Biochemist: The target is an EthD domain-containing protein from Hyphomicrobiales: MKAQYAKRIGFLTKREDMTKEHFVQHWRTVHAQLCKKIPGLKRYAINFIDRDVYPNAGYDGFSELWFESKEAHDASFSSPEGKTLLADLPNFTSTICGVIAYEERFIWPADDGLGSEARLDTGH

The starting antibody Fv, numbered sequentially along each chain, is: VH: EVQLVESGGGLVQPGGSLRLSCAASGFTFSSHFMNWVRQAPGKGLEWVSWISGRGRRTYYADSVKGRFTISRDNAKNSLSLQMNSLRDEDTAVYYCARNWGRGVLSYMDVWGQGTTVTVSS VL: DIQMTQSPSSVSASVGDRVTITCRASQGIDIFLAWYQQKPGKAPKFLIYAADKLQSGVPSRFSGSGSGTDFTLTISSLQPEDFATYYCLQKYGKSFTFGGGTKVEIK

Predicted structure:
Amino acid sequence: MKAQYAKRIGFLTKREDMTKEHFVQHWRTVHAQLCKKIPGLKRYAINFIDRDVYPNAGYDGFSELWFESKEAHDASFSSPEGKTLLADLPNFTSTICGVIAYEERFIWPADDGLGSEARLDTGH
Amino acid sequence: EVQLVESGGGLVQPGGSLRLSCAASGFTFSSHFMNWVRQAPGKGLEWVSWISGRGRRTYYADSVKGRFTISRDNAKNSLSLQMNSLRDEDTAVYYCARNWGRGVLSYMDVWGQGTTVTVSS
Amino acid sequence: DIQMTQSPSSVSASVGDRVTITCRASQGIDIFLAWYQQKPGKAPKFLIYAADKLQSGVPSRFSGSGSGTDFTLTISSLQPEDFATYYCLQKYGKSFTFGGGTKVEIK
Repeated sequence: MKAQYAKRIGFLTKREDMTKEHFVQHWRTVHAQLCKKIPGLKRYAINFIDRDVYPNAGYDGFSELWFESKEAHDASFSSPEGKTLLADLPNFTSTICGVIAYEERFIWPADDGLGSEARLDTGH
Repeated sequence: EVQLVESGGGLVQPGGSLRLSCAASGFTFSSHFMNWVRQAPGKGLEWVSWISGRGRRTYYADSVKGRFTISRDNAKNSLSLQMNSLRDEDTAVYYCARNWGRGVLSYMDVWGQGTTVTVSS
Repeated sequence: DIQMTQSPSSVSASVGDRVTITCRASQGIDIFLAWYQQKPGKAPKFLIYAADKLQSGVPSRFSGSGSGTDFTLTISSLQPEDFATYYCLQKYGKSFTFGGGTKVEIK
């Protein structure tokens, strides 16, 4: 049985004393490098929100981290690598909101032939 | 030495107003978020509000939204709390507290001694 | 808002005892929890940040642990100056929330 991935979504706001450009650079480089080291991480993406276009969004971006299960997520974030990742958040964020979501895929691209974990898995 | 000194507490009737002040010294005031925290007699701590270093962002506990206004004057190193439509449950010692740390790791590291607000008919 | 449930509400203990205090968050807050000590008539004192990191000048008999929703403050050998009320604090979203407090009293 292929279990549905547990997805951590981390909503972030930028520090007040940091430019948008520095926030993006730190996340894309320093924080993402730390994130790639956490155990059990299957897929990882970060998303930047343009708050000039969406002033009421409340966040400057969000991360998406896929794990095989909630248990794998919890183990990852309590690991030394996970704690190092979390300890970096104050360097570029003022608030975070992390949730676990279980996505349902309706229209999803077929496997691109590279062994991608994001295979099409729709019931409709 | 870092110091925070609250003032402006007193006795006020329900529905009344009161303005608290906090004088800050010994640090770069504009670099820190500032907080108000209250403690009702014999009760625990309740966070009331914070304001960002430059004063552009504020946030309030649900219990005081629409009634209380946090503000700061960085030229005078002064934090204020305007309290309107006061209720009996607003009776407390009010503490001014400095944020220390960065971003999501926000701590209240320096506290004043508090000023007492009593709302009573 | 995230609710913080702190237990026990009070504990009676003797000097030298090991004391354990817990906080439970209503949702996951990762490691972003702090602990404060408050003595009667005084402002709170900052003890621990990021769940397990001691603030400068805090004695090593204090320790913190936990992540996610369940957090613990431990005093390994209670001293006379440790009789106080202890609070956990979180700011995961935009608001701070204190736990209800745990009063540590002399047995």

Structural biologist: All the structures and binding effects we discuss are computed predictions, not measurements.

Biochemist: Does heavy-chain L105Y with light-chain F32V cost us anything in binding?

Structural biologist: Yes, a large loss is predicted. In the starting template, heavy-chain L105 rests against target P90, and light-chain F32 covers target L86, L89 and I96. The mutant cannot be placed reliably. Valine may underfill that hydrophobic patch, or tyrosine may crowd the proline, but the effects are inseparable here.

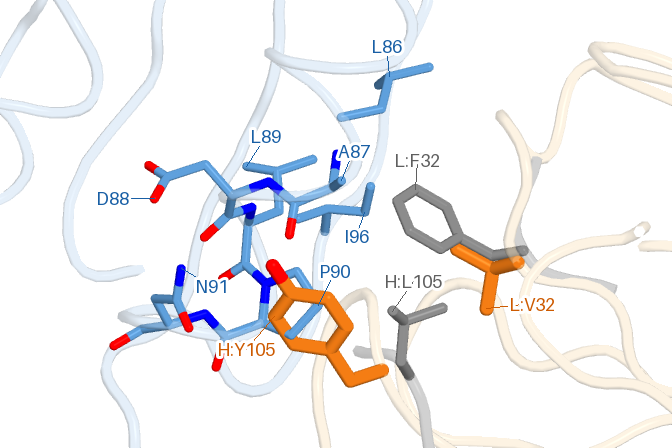
Heavy-chain L105Y and light-chain F32V overlaid on the template pose near target L86, L89, P90 and I96, with old side chains gray, new ones orange and target residues blue. Throughout, dashed lines are the polar contacts of just the one model drawn; the text follows the consensus of the predictions, so the two can differ.

Biochemist: Does heavy-chain R56L with V104P weaken binding?

Structural biologist: Yes, predicted binding falls sharply. Heavy-chain R56 only grazes target E16, whereas heavy-chain V104 nestles against target L89, P90 and I96. No dependable pose emerges. Proline could distort CDR-H3 by restricting its backbone, though either mutation may contribute.

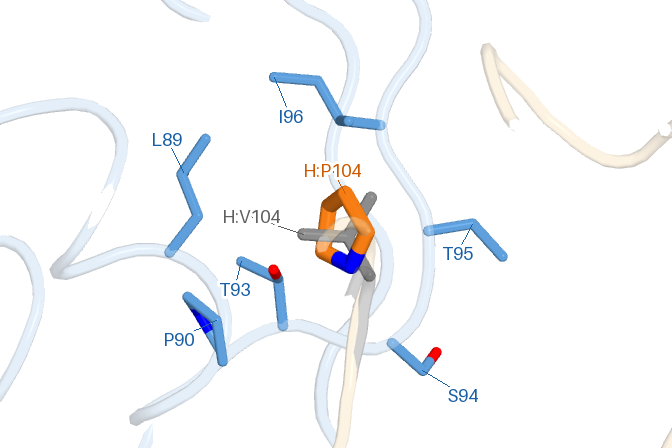
Heavy-chain V104P beside target L89, P90 and I96.

Biochemist: Is heavy-chain V104L alone expected to increase affinity?

Structural biologist: No; a large decrease is expected, and the binding geometry becomes uncertain. Leucine is still hydrophobic, but it is longer and branches farther out. I infer that the space between target L89, P90 and I96 suits valine's compact shape.

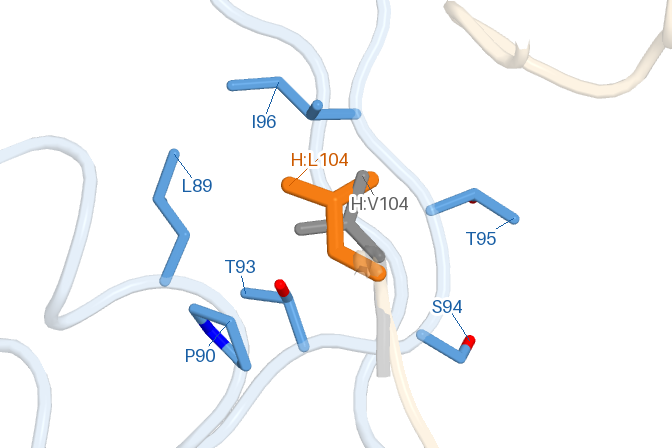
Heavy-chain V104L with target L89, P90 and T93 through I96.

Biochemist: Estimate whether heavy-chain R102I improves, impairs or maintains binding.

Structural biologist: It likely impairs it severely. The arginine lies against target R15 and P90, despite sharing a positive charge with the former. Isoleucine removes that repulsion, yet the mutant has no convincing placement. Arginine's reach and polar tip may outweigh its charge penalty.

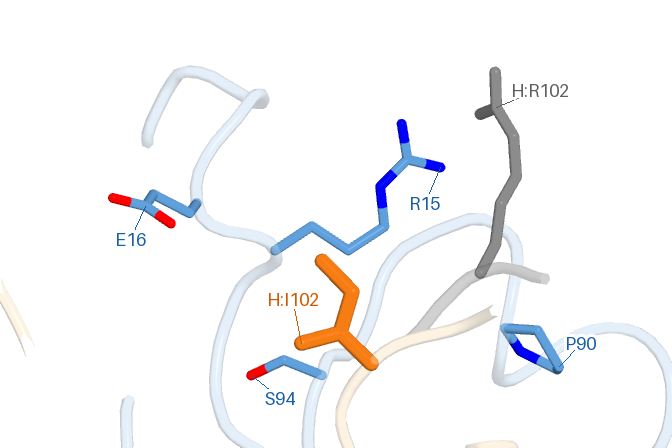
Heavy-chain R102I overlaid on the template pose near target R15 and P90.

Biochemist: I only have budget for mutants that improve binding. Does light-chain I31V with Y92E qualify?

Structural biologist: It doesn't; predicted binding drops steeply. Light-chain I31 contacts target L86. Light-chain Y92 lies along target I96, C97 and G98, hydrogen bonding to target R8 and the G98 backbone. The mutant's pose is unresolved. Glutamate might attract R8 but would probably cover the strand poorly, and the shorter valine may also matter.

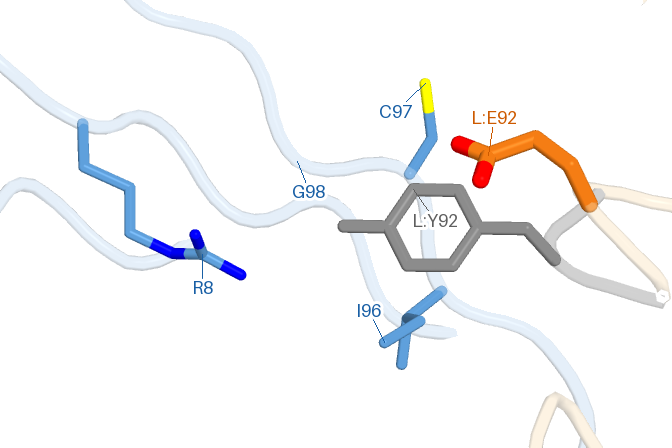
Light-chain Y92E overlaid on the template pose beside target R8, I96, C97 and G98.

Biochemist: Does heavy-chain L105T cost us any binding?

Structural biologist: Yes, predicted binding declines. Leucine contacts target P90, while the threonine mutant has no trustworthy pose. A short, polar side chain probably makes a poorer partner for the proline's nonpolar ring.

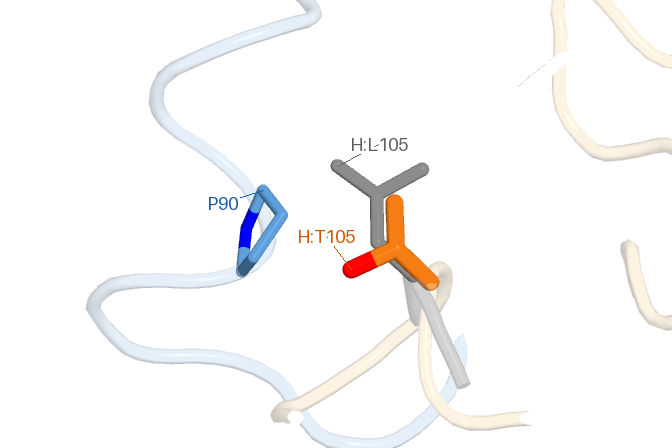
Heavy-chain L105T next to target P90.

Biochemist: Does light-chain Y92I weaken binding?

Structural biologist: Yes, greatly, according to the prediction, and the new contacts cannot be assigned. This mutant isolates the tyrosine. Hydrophobicity alone seems insufficient: isoleucine has neither a flat ring to lay along target I96 through G98 nor a hydroxyl for hydrogen bonding.

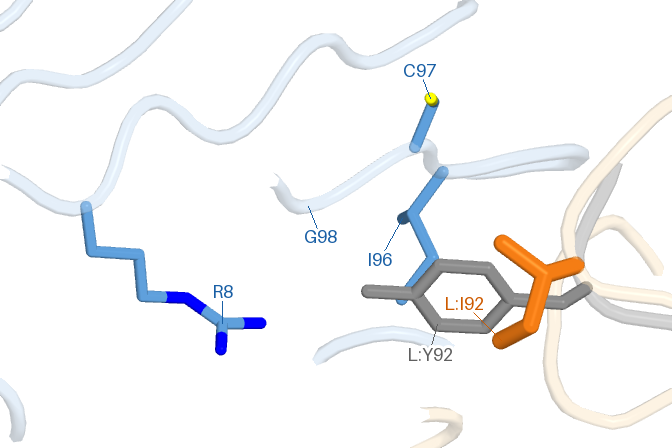
Light-chain Y92I overlaid on the template pose near target R8 and I96 through G98.

Biochemist: Is light-chain D52E expected to increase affinity?

Structural biologist: No; a decrease is expected. This CDR-L2 aspartate has no consistent target contact, and the mutant's placement is uncertain. Glutamate keeps the charge and adds only a methylene. The contacts don't explain the loss.

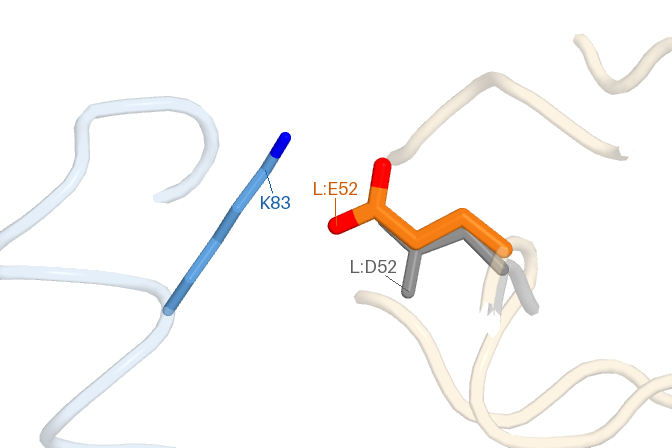
Light-chain D52E with target K83.

Biochemist: What is your estimate for heavy-chain L105M: improved, impaired or maintained binding?

Structural biologist: Likely much improved, and this mutant becomes the template. Methionine contacts target P90 just as leucine does, while light-chain F32 loses its contact with target L86. The flexible, unbranched chain may fit the proline more closely, though the contacts alone don't account for so large a gain.

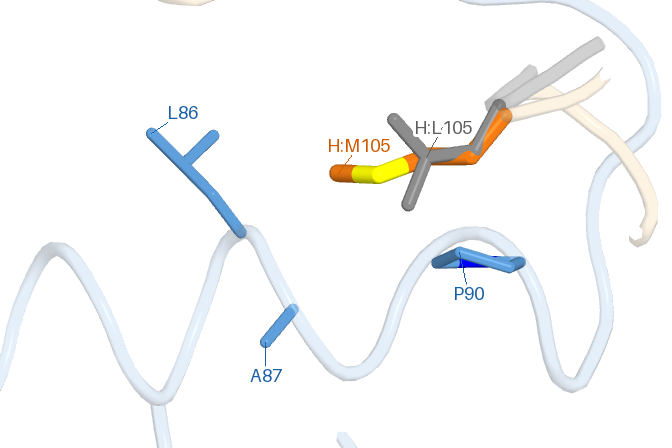
Heavy-chain L105M beside target L86, A87 and P90.

Biochemist: Does heavy-chain R102N qualify for my improvements-only budget?

Structural biologist: It doesn't; modelled binding goes down. In this template, arginine touches target P90 and hydrogen bonds to target N91. Asparagine replaces the repulsion from target R15 with a hydrogen bond but gives up those helix contacts, which appear to be worth more.

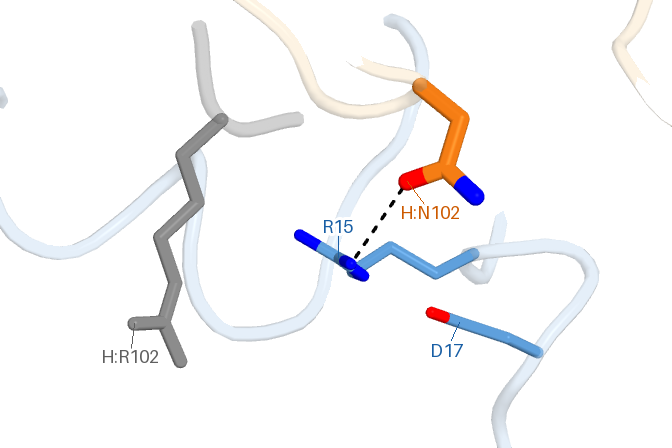
Heavy-chain R102N near target R15 and D17, with the template overlaid on the mutant's pose.

Biochemist: Does heavy-chain R56T cost us anything?

Structural biologist: No, it gains predicted binding and joins heavy-chain L105M in the template. Where arginine only brushes target E16, threonine makes a hydrogen bond. Neighboring heavy-chain R57 also settles against E16 and no longer sits near positively charged target R51. A short hydroxyl side chain seems better placed for this loop glutamate than a long cation.

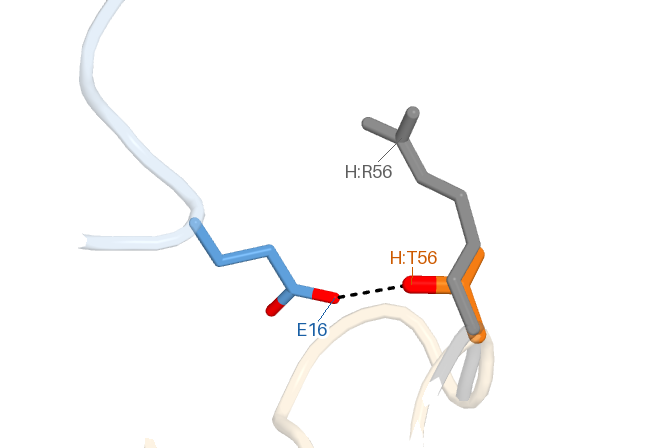
Heavy-chain R56T beside target E16.

Biochemist: Does light-chain G93K weaken binding?

Structural biologist: Yes, a major weakening is predicted. The glycine forms a backbone-to-backbone hydrogen bond with target I96, and the lysine mutant finds no reliable pose. Adding a side chain may obstruct that close approach or disfavor the loop conformation it needs.

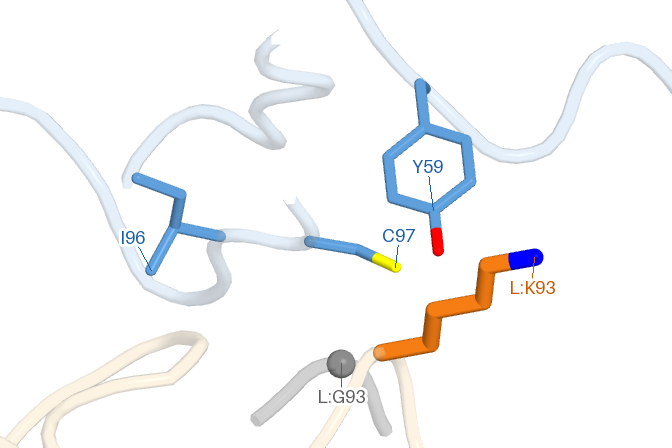
Light-chain G93K overlaid on the template pose near target Y59, I96 and C97.

Biochemist: Is heavy-chain G53Y with R57A expected to raise affinity?

Structural biologist: No; a large decrease is expected. Tyrosine keeps the glycine's backbone hydrogen bond to target E16. Alanine, however, loses arginine's packing against E16 and its hydrogen bonds to target S94 and the K14 backbone. Relief of the repulsion from K14, and a new contact between light-chain K94 and target T95, don't compensate. Losing arginine is the plausible cause, but neither mutation appears alone.

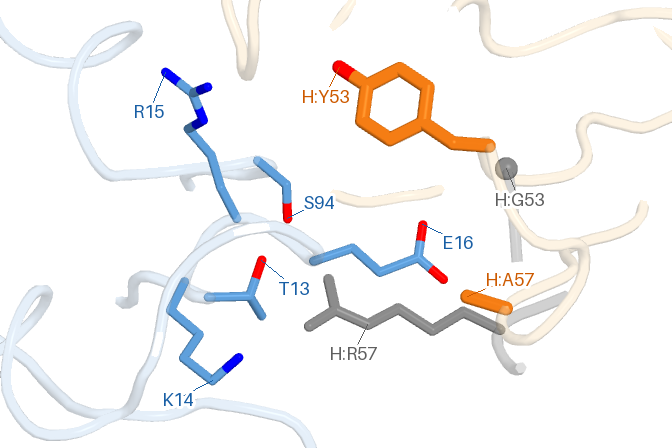
Heavy-chain G53Y and R57A with target K14, E16 and S94.

Biochemist: Estimate how heavy-chain F33L with light-chain F96R affects binding.

Structural biologist: The pair likely improves it, and both enter the template. Heavy-chain F33 has only a glancing contact with target E16, and leucine has no persistent one. Light-chain position 96 makes no steady target contact before or after, while light-chain Y92 loses its hydrogen bond to target R8. The contacts leave this gain unexplained, and neither mutation can take sole credit.

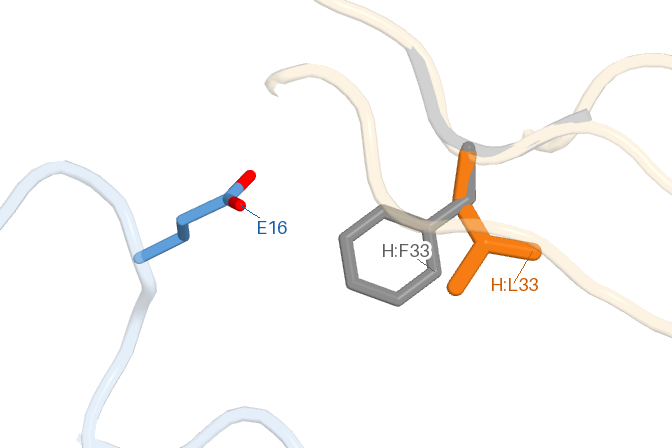
Heavy-chain F33L near target E16.

Biochemist: Does heavy-chain R102G with G103S earn a place in my budget?

Structural biologist: It doesn't; computed binding falls a long way. Heavy-chain R102 contacts target R15, P90 and N91, while heavy-chain G103 skims target R15, P90, T93 and S94. The mutant's binding mode is unclear. Removing arginine's side chain, crowding the loop with serine, or both could be responsible.

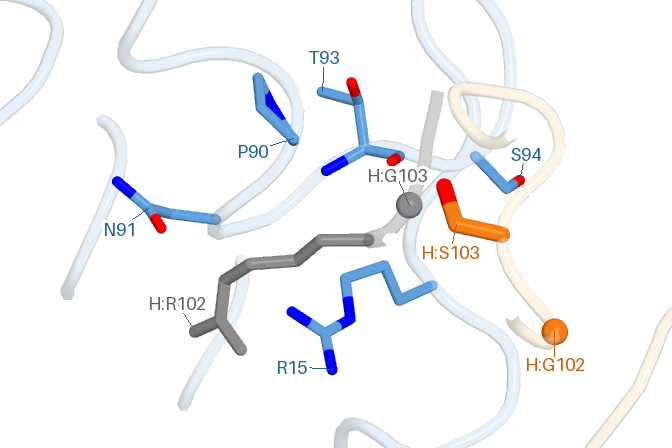
Heavy-chain R102G and G103S overlaid on the template pose near target R15, P90, N91, T93 and S94.

Biochemist: Which design ranks highest overall?

Structural biologist: The template carrying heavy-chain F33L, R56T and L105M with light-chain F96R. Its predicted binding is far better than the start's, and its interface is modelled with confidence. Its sequence is: VH: EVQLVESGGGLVQPGGSLRLSCAASGFTFSSHLMNWVRQAPGKGLEWVSWISGRGTRTYYADSVKGRFTISRDNAKNSLSLQMNSLRDEDTAVYYCARNWGRGVMSYMDVWGQGTTVTVSS VL: DIQMTQSPSSVSASVGDRVTITCRASQGIDIFLAWYQQKPGKAPKFLIYAADKLQSGVPSRFSGSGSGTDFTLTISSLQPEDFATYYCLQKYGKSRTFGGGTKVEIK

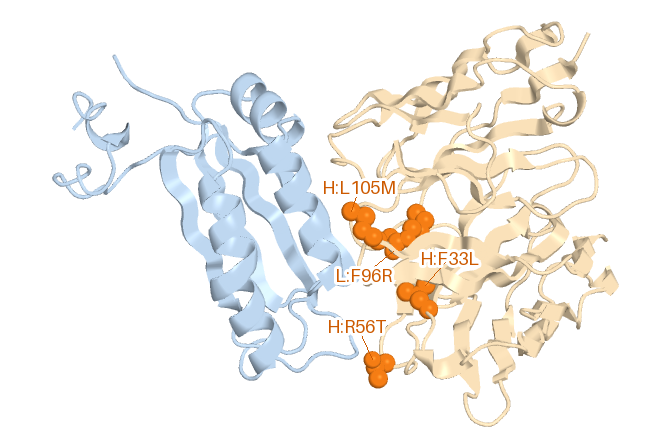
The final complex, with the target pale blue, the binder pale orange and side chains that differ from the start as orange spheres.

Biochemist: What does this target want from a binder?

Structural biologist: The predictions favor closely fitted hydrophobic groups over the target's L86, L89 and P90 helix and the adjoining I96 strand. That means compact valine at heavy-chain 104, flexible methionine at heavy-chain 105, and light-chain I31, F32 and Y92, with light-chain G93 pairing with the strand's backbone.

Around that patch, they favor polar contacts. Target E16 takes hydrogen bonds from heavy-chain S52 and T56 and the backbones of heavy-chain G53 and R54. Long arginines at heavy-chain 57 and 102 reach target S94 and N91, respectively. Light-chain D30 forms a salt bridge with target R8, although no mutant tests its value.

The predictions argue against replacing those arginines merely to relieve charge repulsion, shortening heavy-chain 105 to threonine, removing the ring at light-chain 92 or adding bulk at light-chain 93. Even conservative mutations such as heavy-chain V104L and light-chain D52E lower predicted binding, so similar chemistry is no guarantee of a similar fit.